# Shaping a nanobody against a bacterial DUF4258 protein

The starting design is a nanobody that rests all three binding loops on its target, a bacterial DUF4258 domain-containing protein.

Target: MEIIYRQHAIKRMHERGISEEEIEQAIASGAVIENYPNDTPFASALLLGMAGARAIHVVFADDFQDDIRIIITVYVPDCTIWNEDLKTRRQI

Starting nanobody: QVQLQESGGGLVQAGGSLRLSCVASGRSIERYETVWFRQAPGKERKFVAAIDLGGPFYAESVKGRFTISRDNAKNTVHLQMNSLKPEDTAVYYCHSESLTTGDEYWGKGTQVTVSS

The two are predicted to dock like this:
Amino acid sequence: MEIIYRQHAIKRMHERGISEEEIEQAIASGAVIENYPNDTPFASALLLGMAGARAIHVVFADDFQDDIRIIITVYVPDCTIWNEDLKTRRQI
Amino acid sequence: QVQLQESGGGLVQAGGSLRLSCVASGRSIERYETVWFRQAPGKERKFVAAIDLGGPFYAESVKGRFTISRDNAKNTVHLQMNSLKPEDTAVYYCHSESLTTGDEYWGKGTQVTVSS
Repeated sequence: MEIIYRQHAIKRMHERGISEEEIEQAIASGAVIENYPNDTPFASALLLGMAGARAIHVVFADDFQDDIRIIITVYVPDCTIWNEDLKTRRQI
Repeated sequence: QVQLQESGGGLVQAGGSLRLSCVASGRSIERYETVWFRQAPGKERKFVAAIDLGGPFYAESVKGRFTISRDNAKNTVHLQMNSLKPEDTAVYYCHSESLTTGDEYWGKGTQVTVSS
């Protein structure tokens, strides 16, 4: 499966200081924590993974026809939005 | 299809505060990136602040004074503007981009005028 990056993801990698290597490490050892089956043109998912001690959220979609994974965006989870497990959103 | 409507602009004295709102209709914007831009007369449009699931980002000129936030229940993004300065005078535009399709949507803008 080839991995490609949307322009938005590349911009966010630059702004947030997240390298391609860190994203690959997070994907390799991480787990999907949310699914978005109604997203178009392809269903997307949120993955939580680690690059060293750094927790990273990766939003991606798989195009199974062309056997590619599209990286949509990446970020370090904000603790004011996410609970300590980094898997569920905080309630107000 | 998303439609954006800004509100909350107006005239305020320097040192004052305003709260802008960008209300989206159509689809939930929780997983969209929403950005505030501003444009002063005769100037290029400039980035002010953005918010997505990774949290907020700010232009250096507004850090510590402006706060961007999202209310998913109301499908609304807010820009709290404190300690306003005359150089903050501009039309403020709301912009949203779908993180899955790349579709972009713009509001019509709201005027903010800060007098000394």

In CDR1, Glu30, Arg31 and Glu33 form salt bridges with target Arg89, Asp39 and Arg12, respectively. CDR2 meets target Arg12 and Arg16 on a helix and Tyr75 on a strand, while CDR3 lies against target Arg6, His8, Asp39 and Thr40.

All structures and binding effects described here are computed predictions rather than measurements. Numbering is sequential, without an antibody scheme, and substitutions are always in the nanobody.

## 1. R31H, E33Y, E97L

Arg31 touches target Tyr36 and Asp39, Glu33 meets His8 and Arg12, and Glu97 grazes Arg6 and His8. What happens when all three charged side chains are replaced?

Prediction: The mutant comes out behind the start, with no reliable pose. Losing salt bridges is a plausible cause, though no single substitution can be blamed.

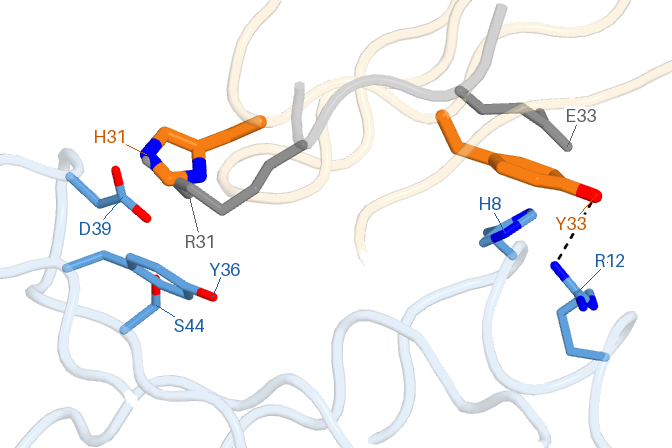
E33Y and R31H near target His8, Arg12, Tyr36 and Asp39, with old side chains gray, new ones orange and target residues blue. Here and below, any dashes link polar atoms that lie close in one sampled model; the description keeps to bonds found in a majority of the models.

## 2. E33D, L53W, G55M

Glu33 pairs with target Arg12, Leu53 rests on Tyr75, and Gly55 skims Asp78 and Ile81. How do a shorter acid and two larger side chains fare?

Prediction: Together they are harmless, but the start stays best. Asp33 keeps the salt bridge, Trp53 meets target Tyr36 and Val59, and Met55 covers Tyr75 and the following loop. Losing Glu30's bridge to target Arg89 may offset these gains.

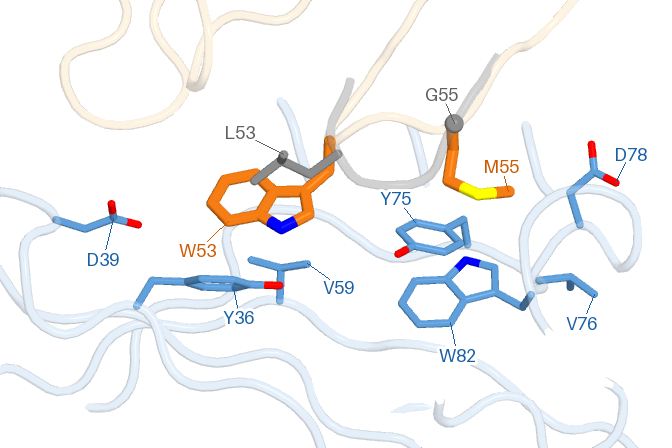
L53W and G55M near target Tyr36, Val59 and Tyr75, with the old binder laid onto the new pose.

## 3. G54Y, T101W

Gly54 lies lightly against target Arg16, Tyr75, Val76 and Asp78, and Thr101 touches Thr40. What do aromatic rings do here?

Prediction: The pair is harmful, and the nanobody's placement becomes uncertain. Either ring may be too bulky for its site.

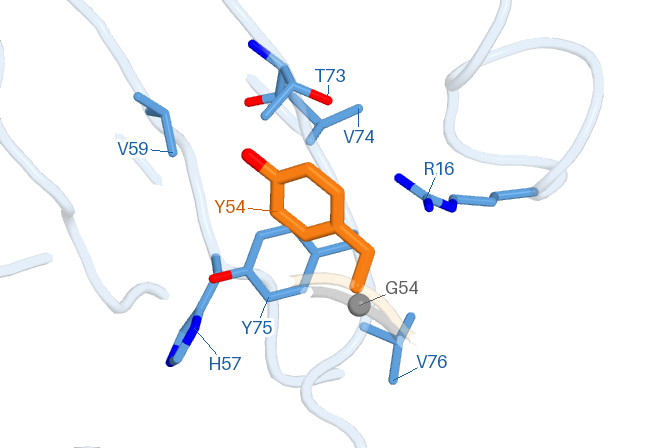
G54Y laid onto the earlier pose, near target Arg16, Tyr75 and Val76.

## 4. G55I

Gly55 makes only glancing contact with target Asp78 and Ile81. What if it alone becomes isoleucine?

Prediction: This mutant falls behind and lacks a convincing pose. Since the mutant with unbranched Met55 is tolerated, branching beside the backbone may strain this turn.

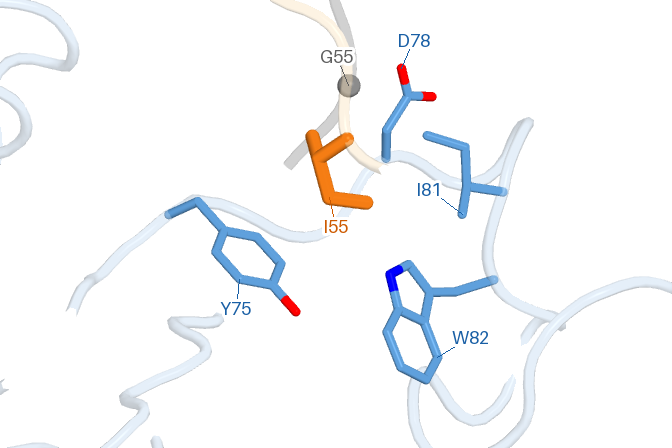
G55I near target Tyr75, Asp78, Ile81 and Trp82.

## 5. G102Y

Gly102, in CDR3, just reaches target Arg6. What follows if it becomes tyrosine?

Prediction: The substitution is helpful and gives the best design so far. Tyr102 lies against target Arg6 and hydrogen-bonds to it. The gain probably reflects how well a ring bearing a hydroxyl suits arginine's flat, charged end.

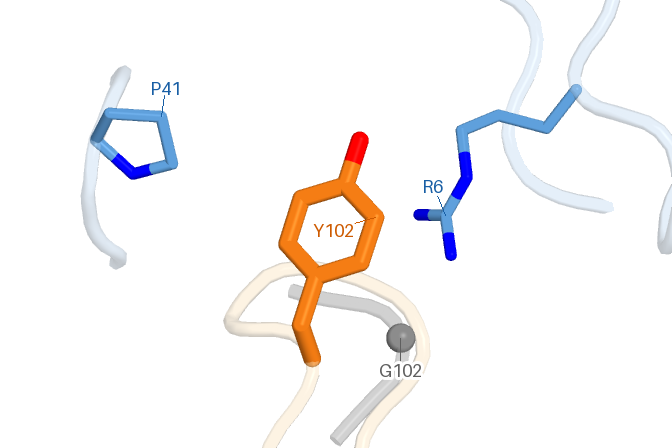
G102Y beside target Arg6 and Pro41.

## 6. D52V, L53Y, F57M

In the best design so far, Asp52 pairs with target Arg16, Leu53 touches Tyr75 and Trp82, and Phe57 meets Glu15. How does CDR2 take these replacements?

Prediction: The mutant lands far behind, without a dependable pose. Removing a salt bridge while reshaping the nearby packing may unseat the loop, but the effects cannot be separated.

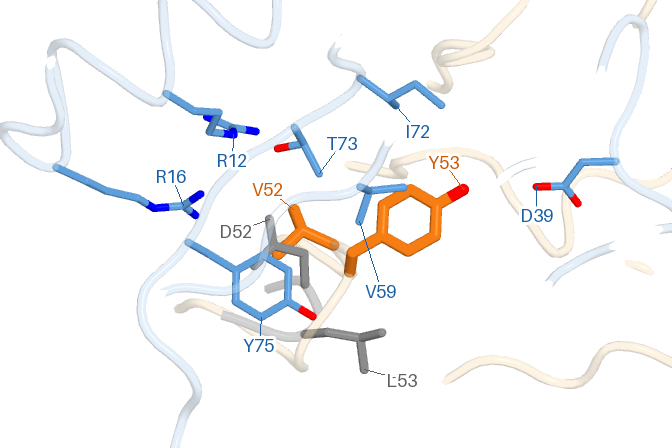
L53Y and D52V near target Arg12, Arg16, Val59 and Tyr75.

## 7. G55Q, F57M, E97Y

Gly55 brushes target Arg16, Asp78 and Ile81, Phe57 leans on Glu15, and Glu97 has no lasting partner. What do glutamine, methionine and tyrosine change?

Prediction: The mutant comes out ahead, and all three are carried forward. Gln55's backbone hydrogen-bonds to target Arg16 and Val76, Met57 lies along Glu15 and Arg16, and Tyr97 bonds to Arg6 while touching His8. Nanobody Glu33 gains hydrogen bonds to target His8 and Thr73, so the benefit may be spread across the loops.

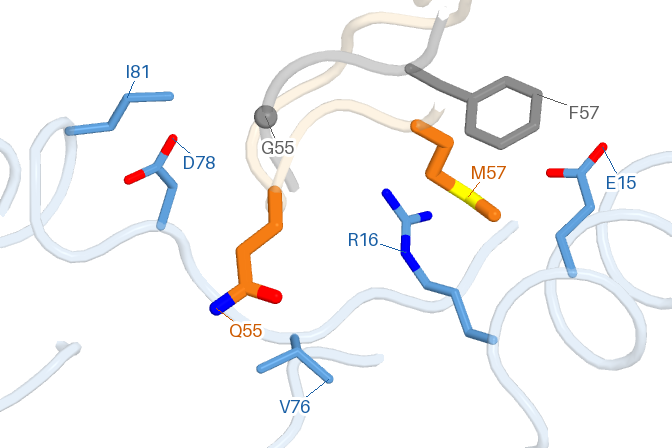
G55Q and F57M near target Glu15, Arg16 and Val76.

## 8. T101P

Thr101 now scarcely reaches target Thr40. What does a rigid proline do here?

Prediction: It is harmful, even though Pro101 contacts target Pro41 and Ile72 and bonds through its backbone to Arg6. Glu33 loses its hold on target Thr73, and Gln55 its bond to Arg16, suggesting that a local gain disturbs the other loops.

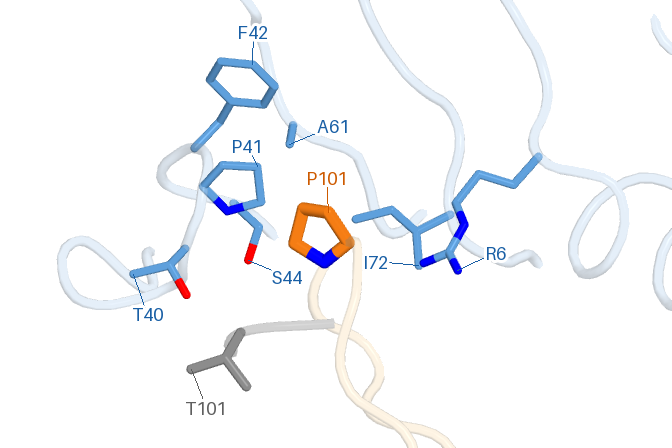
T101P near target Arg6, Pro41 and Ile72, with the old binder laid onto the new pose.

## 9. D52V, T101D

Asp52 forms a salt bridge with target Arg16, while Thr101 grazes Thr40. What if CDR2 gives up an acid and CDR3 acquires one?

Prediction: The mutant moves far ahead, becoming the best design so far. The pose shifts: Val52 rests on target Tyr75, Glu33 switches its bridge from Arg12 to Arg16, and Leu53 reaches Leu46 and Arg89. Asp101 still hardly touches the target. Nonpolar packing in the new pose may explain the gain, but D52V also appears in mutant 6, so context seems to matter and neither substitution earns sole credit.

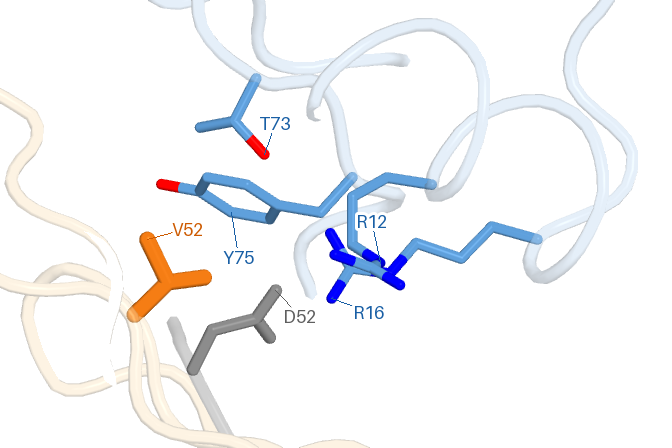
D52V among target Arg12, Arg16, Thr73 and Tyr75.

## 10. L53E, Q55T, Y97L

Leu53 contacts target Leu46 and Arg89, Gln55 now hydrogen-bonds to Asp78 and Thr80, and Tyr97 touches His8. How do glutamate, threonine and leucine compare?

Prediction: They are very harmful together, leaving no trustworthy pose. Glutamate may put charge against a nonpolar patch, and threonine probably lacks glutamine's reach.

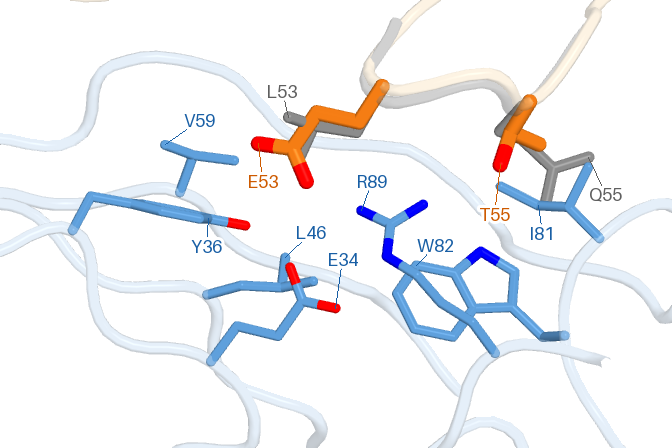
Q55T and L53E laid onto the earlier pose, near target Leu46, Trp82 and Arg89.

## 11. E33R, G54A, L99V

Glu33 engages target His8, Thr73 and Arg16, Gly54 skims Ile81, and Leu99 sits on Ile72 and Thr73. What comes of a charge reversal and two small size changes?

Prediction: The mutant trails by a wide margin and cannot be placed reliably. Repulsion between Arg33 and target Arg16 is a likely contributor.

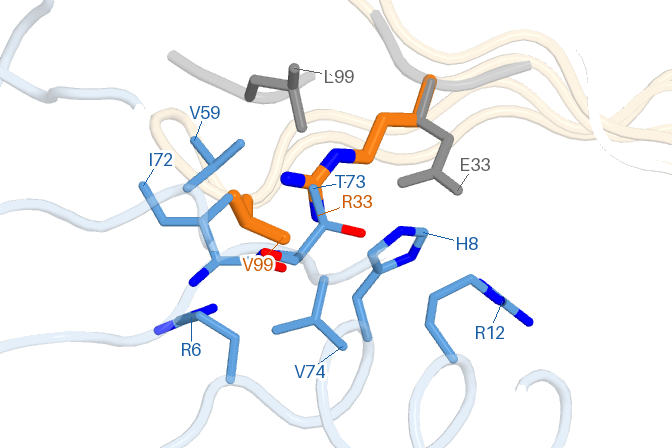
E33R and L99V laid onto the earlier pose, near target His8, Arg12, Ile72 and Thr73.

## 12. R31E, E33D, L99F

Arg31 pairs with target Asp39, Glu33 pairs with Arg16, and Leu99 covers Ile72 and Thr73. What if the first reverses charge, the second shortens and the third grows?

Prediction: The combination is strongly harmful, and its pose is unresolved. Glu31 would probably repel target Asp39, though the other substitutions may also cost something.

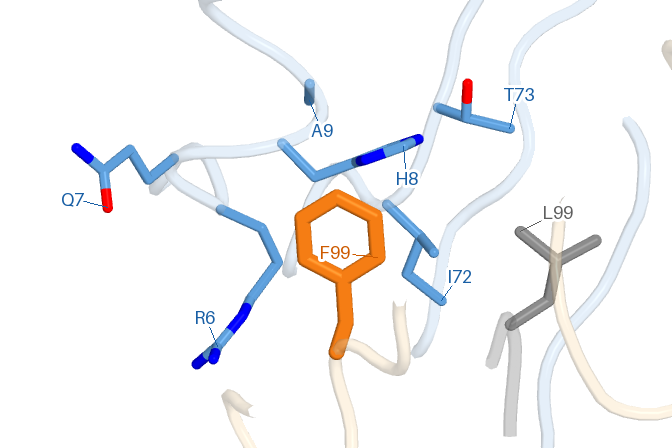
L99F laid onto the earlier pose, near target Arg6, His8, Ile72 and Thr73.

## 13. Y32D, L53Y, D103S

Leu53 touches target Leu46 and bonds through its backbone to Arg89, whereas Tyr32 and Asp103 have no stable target partners. Where does replacing these three lead?

Prediction: This mutant comes out ahead and becomes the best design so far. Tyr53 keeps the backbone bond and settles against target Tyr36 and Val59. Gln55 gains a hydrogen bond to target Trp82, and Tyr97 one to Arg6. Aromatic packing is the likeliest explanation, although Asp32 and Ser103, still without steady contacts, could act indirectly.

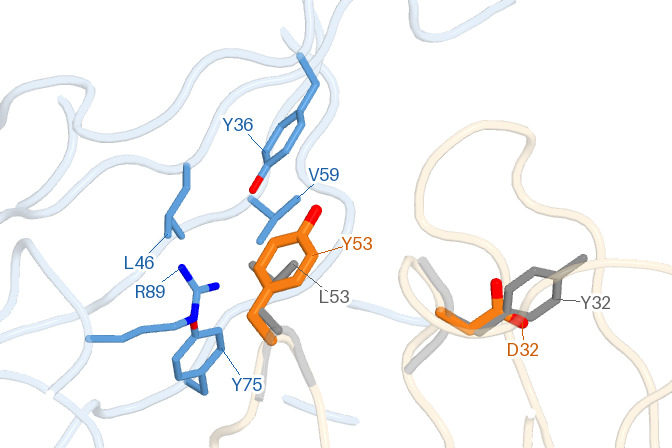
L53Y and Y32D with target Tyr36, Leu46, Val59 and Arg89.

## 14. R31M, A50V, Y102N

Arg31 holds target Tyr36 and Asp39, Ala50 brushes Arg16, and Tyr102 lies on Arg6 and Ile72. How do methionine, valine and asparagine serve?

Prediction: The mutant drops far behind, with no credible pose. Methionine cannot form a salt bridge and asparagine lacks a ring's broad surface, and either loss could matter.

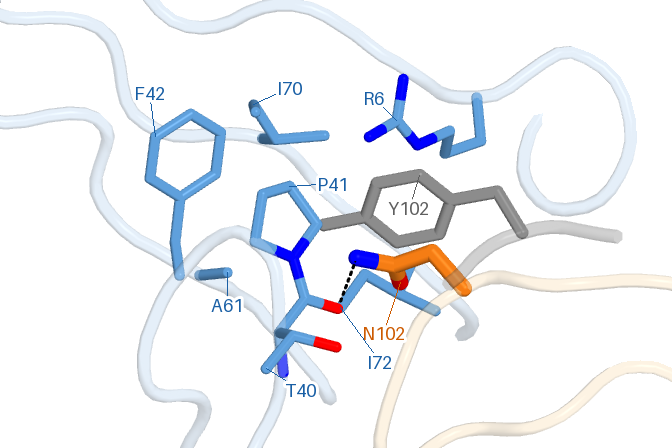
Y102N near target Arg6, Pro41 and Ile72.

## 15. G54L, Q55D

Gly54 grazes target Ile81, while Gln55 rests on Tyr75 and Pro77 and hydrogen-bonds to Asp78 and Trp82. What do leucine and aspartate do to this turn?

Prediction: They do considerable harm, and no clear pose emerges. Asp55 may repel target Asp78, while leucine may crowd a turn that relies on glycine's flexibility.

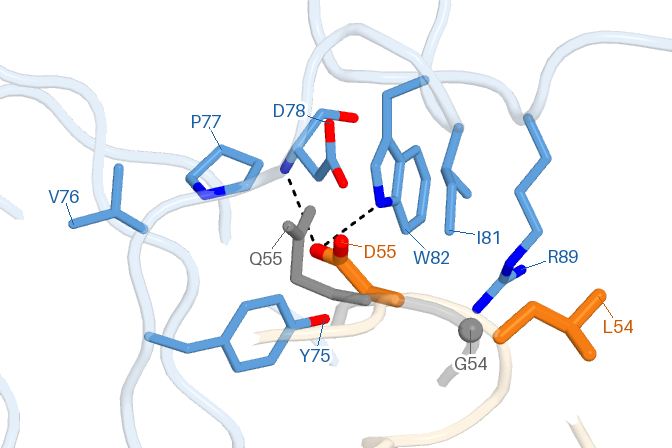
Q55D and G54L near target Tyr75, Pro77, Asp78, Ile81 and Trp82.

## 16. L99P

Leu99 presses against target Ile72 and Thr73 on a strand. What is the effect of proline alone?

Prediction: The mutant finishes far behind. Pro99 only skims target Asp39 and Ile72, Tyr97 loses its bond to Arg6, and nanobody Phe47 leaves target Glu15. Despite new contacts elsewhere, proline apparently lacks leucine's reach and may distort CDR3.

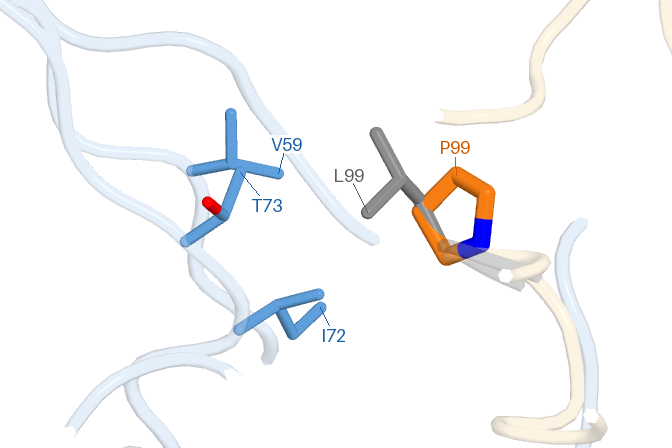
L99P near target Val59, Ile72 and Thr73.

## 17. R31Y

Arg31 lies against target Tyr36 and pairs with Asp39. How does tyrosine fare in its place?

Prediction: This lone substitution is very harmful. Tyr31 makes no lasting target contact, suggesting that the site depends on arginine's length and positive charge.

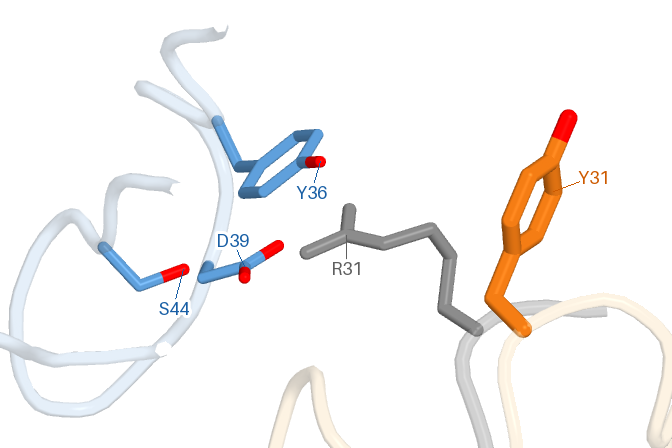
R31Y near target Tyr36, Asp39 and Ser44.

## 18. R31S, Y97L, L99V

Arg31 meets target Tyr36 and Asp39, Tyr97 engages Arg6 and His8, and Leu99 covers Ile72 and Thr73. What happens when all three shrink?

Prediction: The mutant comes out far behind, its placement in doubt. The smaller side chains probably surrender a salt bridge, a hydrogen bond and some packing.

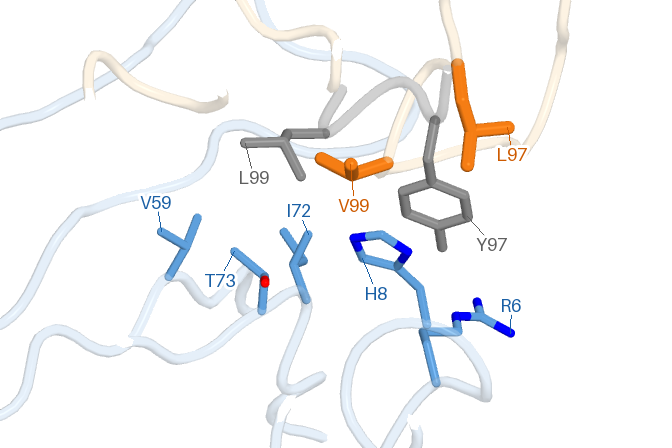
L99V and Y97L near target Arg6, His8, Ile72 and Thr73.

## What this target wants

The best design overall is mutant 13, far ahead of the start in the prediction and with a confidently modelled interface. It carries Y32D, D52V, L53Y, G55Q, F57M, E97Y, T101D, G102Y and D103S.

Final nanobody: QVQLQESGGGLVQAGGSLRLSCVASGRSIERDETVWFRQAPGKERKFVAAIVYGQPMYAESVKGRFTISRDNAKNTVHLQMNSLKPEDTAVYYCHSYSLTDYSEYWGKGTQVTVSS

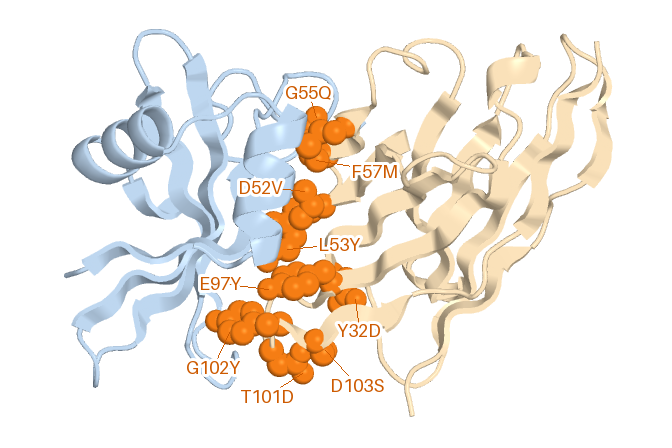
The final complex, with the target pale blue, the nanobody pale orange and side chains that differ from the start as orange spheres.

In CDR1, the predictions favor long, complementary charges: Arg31 for target Asp39 and Tyr36, and Glu33 for target Arg16, His8 and Thr73. In CDR2, they favor nonpolar Val52 and Met57 around target Tyr75, aromatic Tyr53 against target Tyr36 and Val59, and neutral, polar Gln55 bonding to target Asp78 and Trp82. In CDR3, they favor the rings of Tyr97 and Tyr102 around target Arg6, with nonpolar Leu99 on target Ile72 and Thr73.

Single substitutions support Arg31, Leu99 and Tyr102 most directly, and argue against proline at nanobody positions 99 or 101 and isoleucine at 55. More tentatively, the combined mutants argue against a positive charge at 33, acids at 53 or 55, leucine at 97 and replacing Gly54.